A minibinder against a Marivirga lipocalin-like domain-containing protein

Target sequence: MKKLSFLLLIVIVFISCTDRGRLERRENRIEGRWYFDRAFYKGDYALFRKNLIDDYRGDEITFYDDGFAEYYDASLNAYFEGDWFLTLHKTQYHDGNERIYTLDMEFLDHIHRENFSFYSNATRIGFNNLNIEVYDDYGFYTFKLNKVD

Starting binder sequence: GRDRRARRRRLLRAPRRAFRAALAALASSSSSSAARRLRFRDPEDDVDIDARIDGDGDLYVNLKFPDGRVVDTYFRVTPAQLRRLRRRLRLQ

Modelled complex:
């Protein structure tokens, strides 16, 4: 009894420490419905970031466990369908290692007959908090999302 | 800082291309359970790419940069995601 329980604990710990385990746990945290709590843009040469929350207030992103995603645009009162991908990247230098999670989303805007996307670095993947950064040529967006209860 | 974010943007461009290339190759395959391997050089960043899809559908990508950096990329591919990707590729 004691040895079997200990063996199961060791197996669970090893699975949790693998790349598969790390990615799976984060996918499970991301699955669900999220709203924008904060949104900013920081230009590379700007002194201060711009607050963009009014552009995203009321918008929601729902991530499904099969890779499907929905974006609710509150200003249009419309849902856009898409896909999401969470990817783990491990960088190795002589002087250090880093794990980076990318959360990439692509949505079809059927109203404007075009796609829009978030190609993001997920800087925080919590149970109720999701922070992502989206880079362009001149700066970056920061989005902080909270899970809908 | 700014240097860290710029480095991350550059570091992730090639892995994203490699990931999408490998996923597209897997999606076009008639056998979704077969292990597959792709090896090529990304001409934009001069990166050696070695991508492998195992029998469970897990995607592993190793990138070797000319300056000696190594990036290992991992993605879990599900049957549902493959079906969705195949549908999207047919519509292109």
């Amino acid at each position: 009894m004691k040895k079997l329980s200990f063996l199961l604990l060791i197996v669970i710990v090893f699975i949790s420490c693998t790349d598969r385990g790390r990615l799976e746990r984060r996918e499970n945290r991301i699955e669900g419905r999220w709203y924008f709590d904060r949104a900013f843009y920081k230009g590379d040469y700007a002194l201060f970031r711009k607050n963009l929350i009014d552009d995203y207030r009321g918008d929601e992103i729902t991530f499904y466990d099969d890779g499907f995603a929905e974006y609710y645009d509150a200003s249009l009162n419309a849902y856009f369908e898409g896909d999401w991908f969470l990817t783990l990247h491990k960088t190795q230098y002589h002087d250090g290692n880093e794990r980076i999670y990318t959360l990439d989303m692509e949505f079809l805007d059927h109203i404007h007959r075009e796609n829009f996307s978030f190609y993001s670095n997920a800087t925080r993947i919590g149970f109720n908090n999701l922070n992502i950064e989206v880079y362009d040529d001149y700066g970056f967006y920061t989005f902080k999302l909270n899970k809908v209860d | 800082g700014r240097d860290r974010r710029a480095r991350r943007r550059r570091l992730l461009r090639a892995p994203r291309r490699a990931f999408r290339a490998a996923l597209a190759a897997l999606a076009s395959s008639s056998s979704s359970s077969a292990a597959r391997r792709l090896r090529f050089r990304d001409p934009e960043d001069d990166v050696d790419i070695d991508a492998r899809i195992d029998g469970d559908g897990d995607l592993y990508v190793n990138l070797k940069f000319p300056d000696g950096r190594v990036v290992d990329t991992y993605f879990r591919v599900t049957p549902a995601q493959l079906r969705r990707l195949r549908r999207r590729l047919r519509l292109q």

Binder strand 4 pairs with a target strand through backbone hydrogen bonds to L88, K90 and Q92, beside the target helix bearing D19 to E27. Binder helix 1 lies across the target sheet, meeting aromatic F85, Y119 and Y135 and acidic E98, D104, E106 and E133. Binder helix 2 reaches target D66 and D83. All structures and binding effects described here are computed, not measured.

Design 1. R69T shortens a strand 4 residue that rests against target Y93. The variant gives a predicted affinity gain and becomes the working design. Threonine keeps the Y93 contact, binder R7 joins it there, and binder T78 and Q81 gain hydrogen bonds to the target backbone. The β-branched side chain may steady the pairing strand.

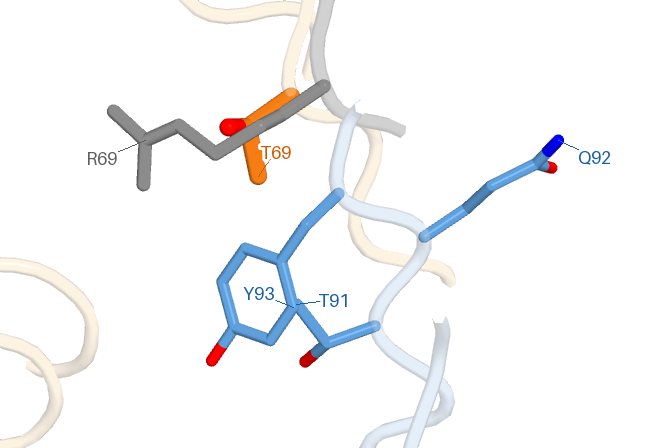
R69T beside target T91, Q92 and Y93, with the old side chain gray, the new one orange and target residues blue. Each close-up shows one of several predicted models, with close polar atoms joined by dashes; the description keeps to bonds found in a majority of the models.

Design 2. R76Y replaces a strand 4 arginine that lies near like-charged target R20 and forms a salt bridge with target E24. Applied to the working design, it is predicted to disfavor binding strongly. The variant cannot be placed reliably on the target, so its contacts are unknown. The salt bridge plausibly outweighs any repulsion.

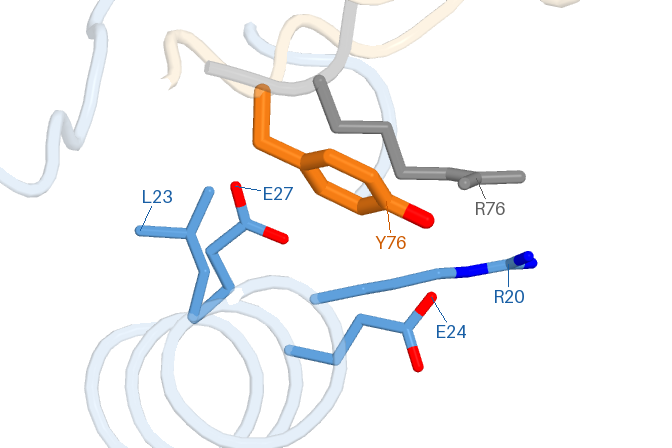
R76Y overlaid on the earlier pose, with target R20, L23, E24 and E27.

Design 3. R7H+R8K alters helix 1, where R7 touches target Y93, and R8 pairs with target E98 while lying against I100 and Y135. When both are applied, modelled binding weakens sharply. H7 only grazes Y93, and K8 loses the salt bridge, just brushing target N121 and Y135. Lysine keeps the charge but may lack the necessary reach, although the two effects cannot be separated.

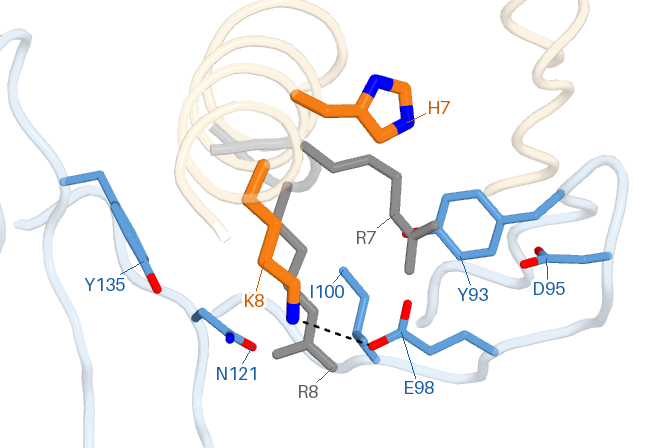
R7H+R8K with target Y93, E98, I100, N121 and Y135.

Design 4. R7Q changes only the helix 1 arginine beside target Y93. The prediction is a worse binder. Glutamine still meets Y93, while binder L23 loses target F85. Arginine's charge may help near target D95 and E98, but the contacts do not establish this.

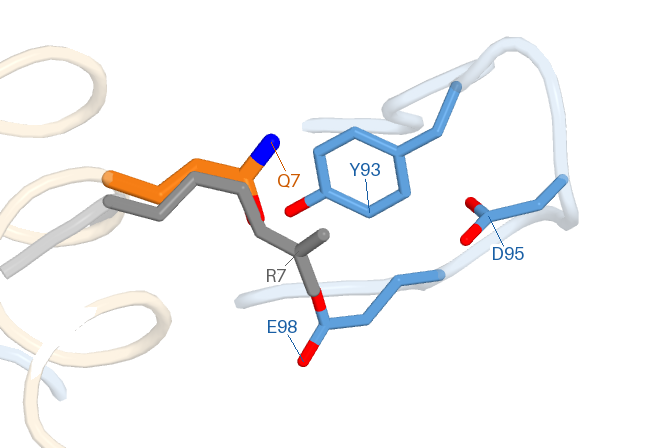
R7Q with target Y93, D95 and E98.

Design 5. Y74F+A80V alters a strand 4 tyrosine lying against target D19, R20 and L23, and a helix 2 alanine touching target D66. The variant shows a large predicted affinity loss. F74 keeps its backbone bond to target L88 but loses D19, and V80 still touches D66. The missing hydroxyl, valine's poorer fit to a helix, or both could be responsible.

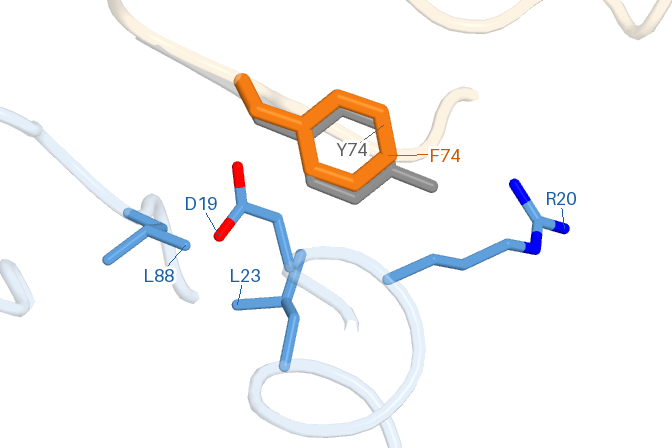
Y74F with target D19, R20, L23 and L88.

Design 6. D48P replaces a strand 2 residue that has no persistent target contact. Applied to the working design, it is predicted to favor binding, and it is carried forward. Proline also stays clear of the target, but binder L12 and L85 gain contacts with target I100 and F85, respectively. The benefit seems indirect, perhaps arising from a more constrained backbone.

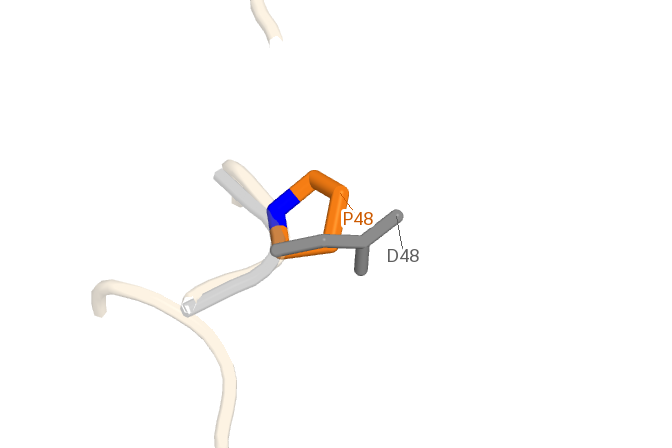
D48P, with no target residue near enough to draw.

Design 7. Y74E puts an acid in place of the strand 4 ring that meets target D19, R20 and L23. With this mutation, binding is expected to weaken greatly. Glutamate retains the backbone bond to target L88 but none of that packing. Strand pairing alone appears insufficient here, and target D19 may repel the new charge.

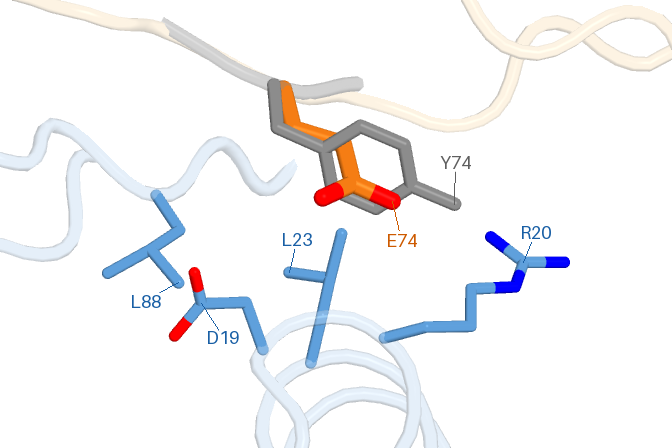
Y74E with target D19, R20, L23 and L88.

Design 8. R16Y replaces a helix 1 arginine that forms a salt bridge with target D104, leans on Y119 and hydrogen-bonds to the S120 backbone. The result is computed to be a much worse binder. Tyrosine touches D104 and Y119 and bonds to target E106, which apparently cannot make up for the lost salt bridge and backbone bond.

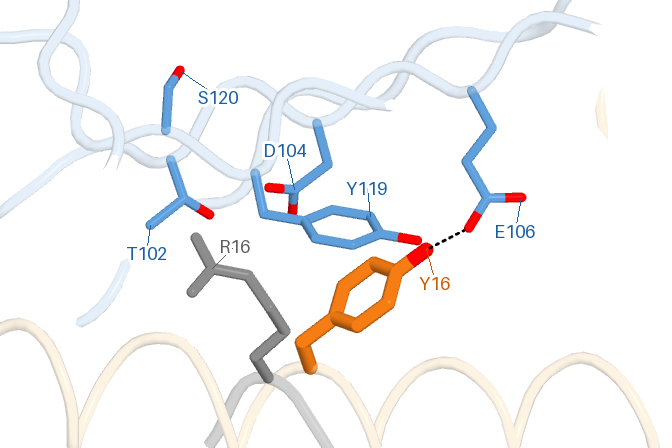
R16Y with target D104, E106, Y119 and S120.

Design 9. L11H changes a helix 1 leucine in contact with target T91 and Y93. Predicted affinity is about level, and the working design keeps leucine. Histidine loses T91 and only skims Y93, suggesting that close packing at this position contributes little.

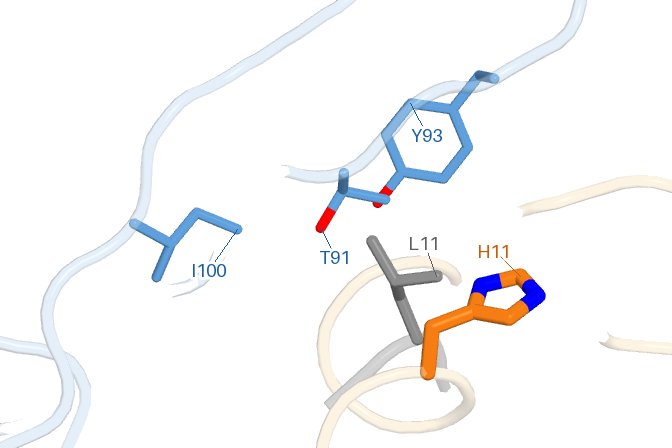
L11H with target T91, Y93 and I100.

Design 10. R9N+R20F replaces two helix 1 arginines. Binder R9 engages target D44, Y135 and the G139 backbone, while binder R20 pairs with target E106. Applied together, the mutations favor predicted binding, and both enter the working design. N9 keeps only Y135, and F20 settles against target F85, D104 and Y119. The new aromatic packing may outweigh the lost salt bridges, but neither mutation is tested alone.

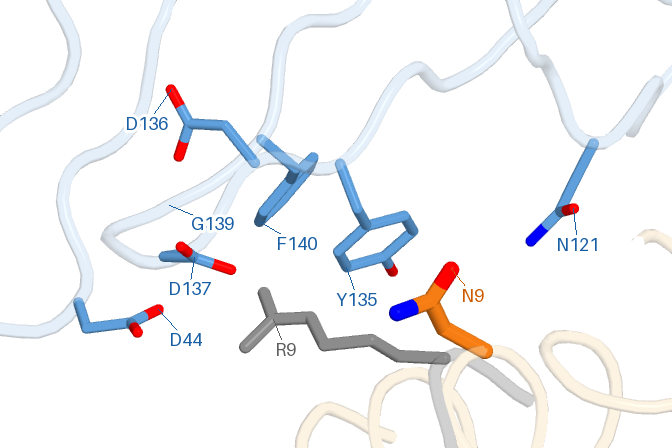
R9N with target D44, Y135, G139 and F140.

Design 11. T73W enlarges a strand 4 threonine that touches and hydrogen-bonds to target H89. When it is applied, modelled binding falls steeply. Tryptophan keeps both interactions and adds target T87, yet binder L11, L12 and R16 lose contacts with target T91, I100 and S120, respectively. The bulky ring may push helix 1 out of position.

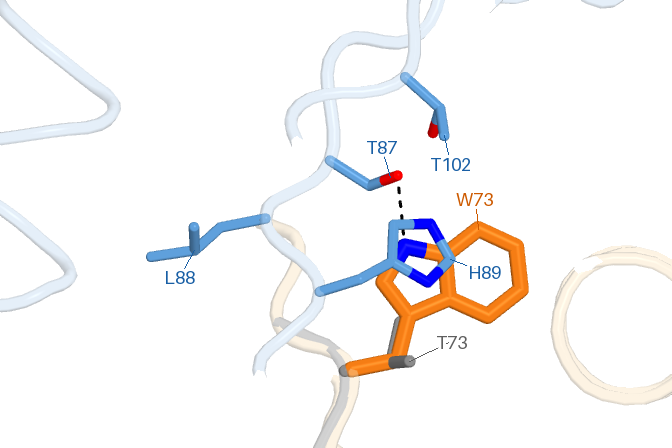
T73W with target T87, L88, H89 and T102.

Design 12. R76M+A80K changes the strand 4 arginine, now paired with target E24 and E27, and the helix 2 alanine beside target D66. The prediction is a far poorer binder. M76 takes up the contacts previously made by binder Y74, including the backbone bond to target L88, and K80 pairs with target E31. This suggests that the strand slips by two residues, possibly because R76 no longer anchors it, though K80 may contribute.

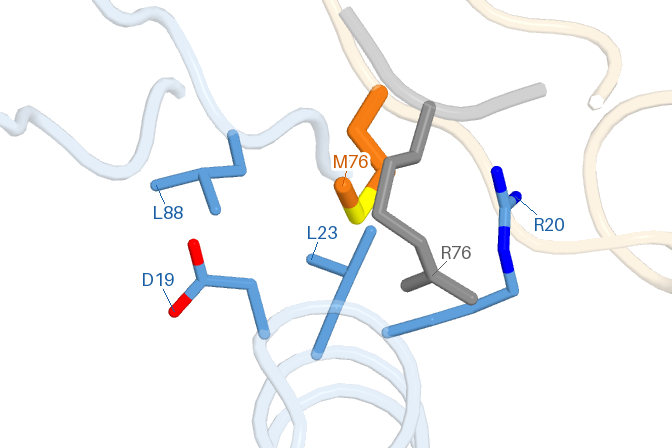
R76M with target D19, R20, L23 and L88, the old binder overlaid on the new pose.

Design 13. Y74R+Q81N replaces the strand 4 tyrosine on target D19, R20 and L23, and a helix 2 glutamine bonded to the target W84 backbone. The variant has much lower predicted affinity. R74 keeps D19, L23 and the strand pairing but loses target R20, while N81 loses its bond and scarcely reaches target D66. Charge repulsion at position 74 and shorter reach at 81 are both plausible causes.

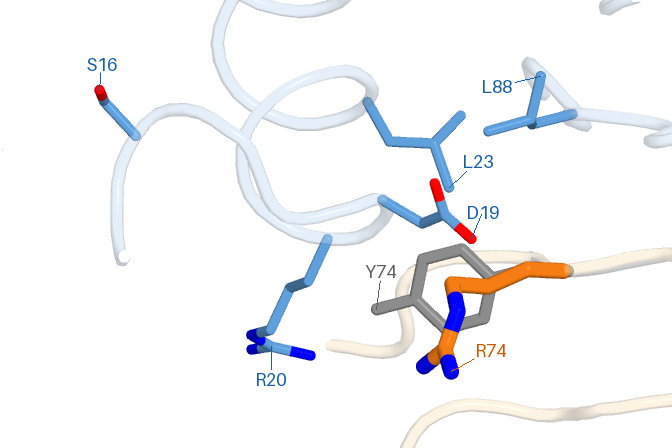
Y74R with target D19, R20, L23 and L88.

Design 14. L12Y+R88Y alters a helix 1 leucine seated on target H89 and I100, and a helix 2 arginine paired with target D83. Applied to the working design, the pair is expected to disfavor binding heavily. Those contacts disappear, leaving Y12 in faint contact with target T102 and Y88 with target E106. An oversized ring at position 12, the lost salt bridge, or both may explain this.

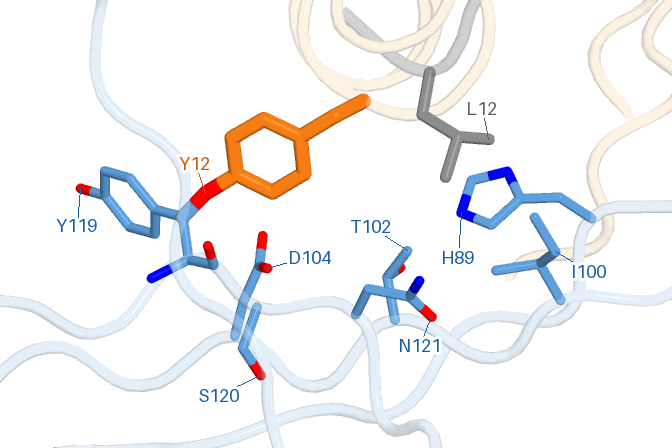
L12Y with target H89, I100 and T102.

Design 15. R16A truncates the helix 1 arginine that engages target D104, Y119 and S120. When it is applied, computed binding weakens markedly. Alanine makes no lasting target contact, and binder R5 also loses target E133. Together with R16Y, this suggests that the site needs arginine's charge and hydrogen bonding as well as its size.

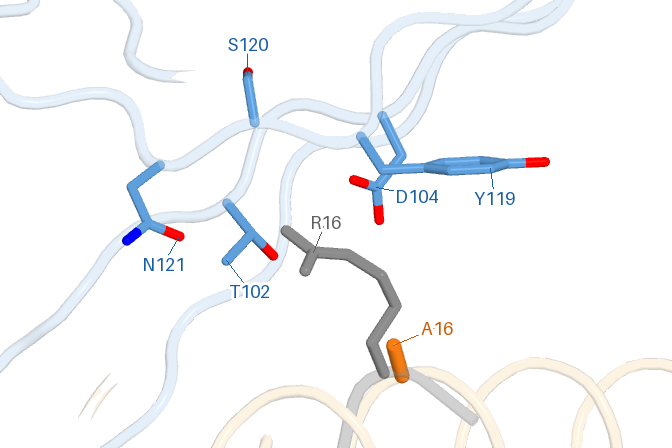
R16A with target D104, Y119 and S120.

The best design overall is design 10, which carries R9N+R20F+D48P+R69T. It is predicted to bind far better than the starting binder, and its interface is modelled with confidence.

Final binder sequence: GRDRRARRNRLLRAPRRAFFAALAALASSSSSSAARRLRFRDPEDDVPIDARIDGDGDLYVNLKFPDGTVVDTYFRVTPAQLRRLRRRLRLQ

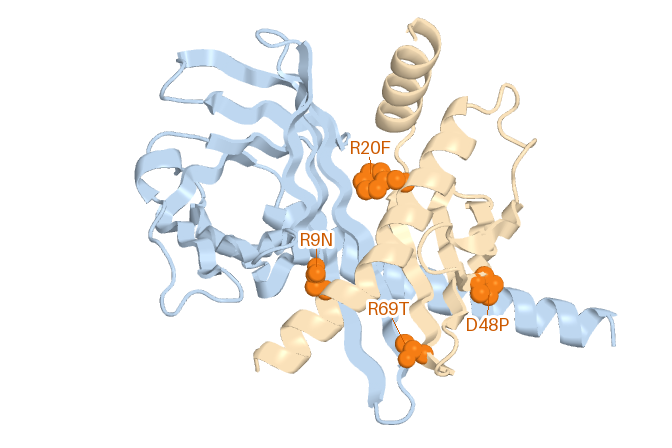
The final complex, with the target pale blue, the binder pale orange and side chains that differ from the start as orange spheres.

The predictions favor a binder whose strand 4 pairs, through V70, D72 and Y74, with target Q92, K90 and L88. Along that strand they prefer compact threonines at 69 and 73, tyrosine at 74 against the target helix, and arginine at 76 facing target E24 and E27. In helix 1 they favor arginine at 16 for target D104 and the S120 backbone, and at 7 beside target Y93. Position 11 appears more tolerant, and proline is preferred at 48, away from the interface.

Paired mutations give less certain support to binder R8 and R88 facing target acids, L12 on target H89 and I100, Q81 reaching the target backbone, and N9 together with an aromatic F20 over target F85 and Y119. The predictions argue against removing the charge at binder positions 16 or 76, introducing one at 74, or adding a bulky ring at 73 and possibly 12.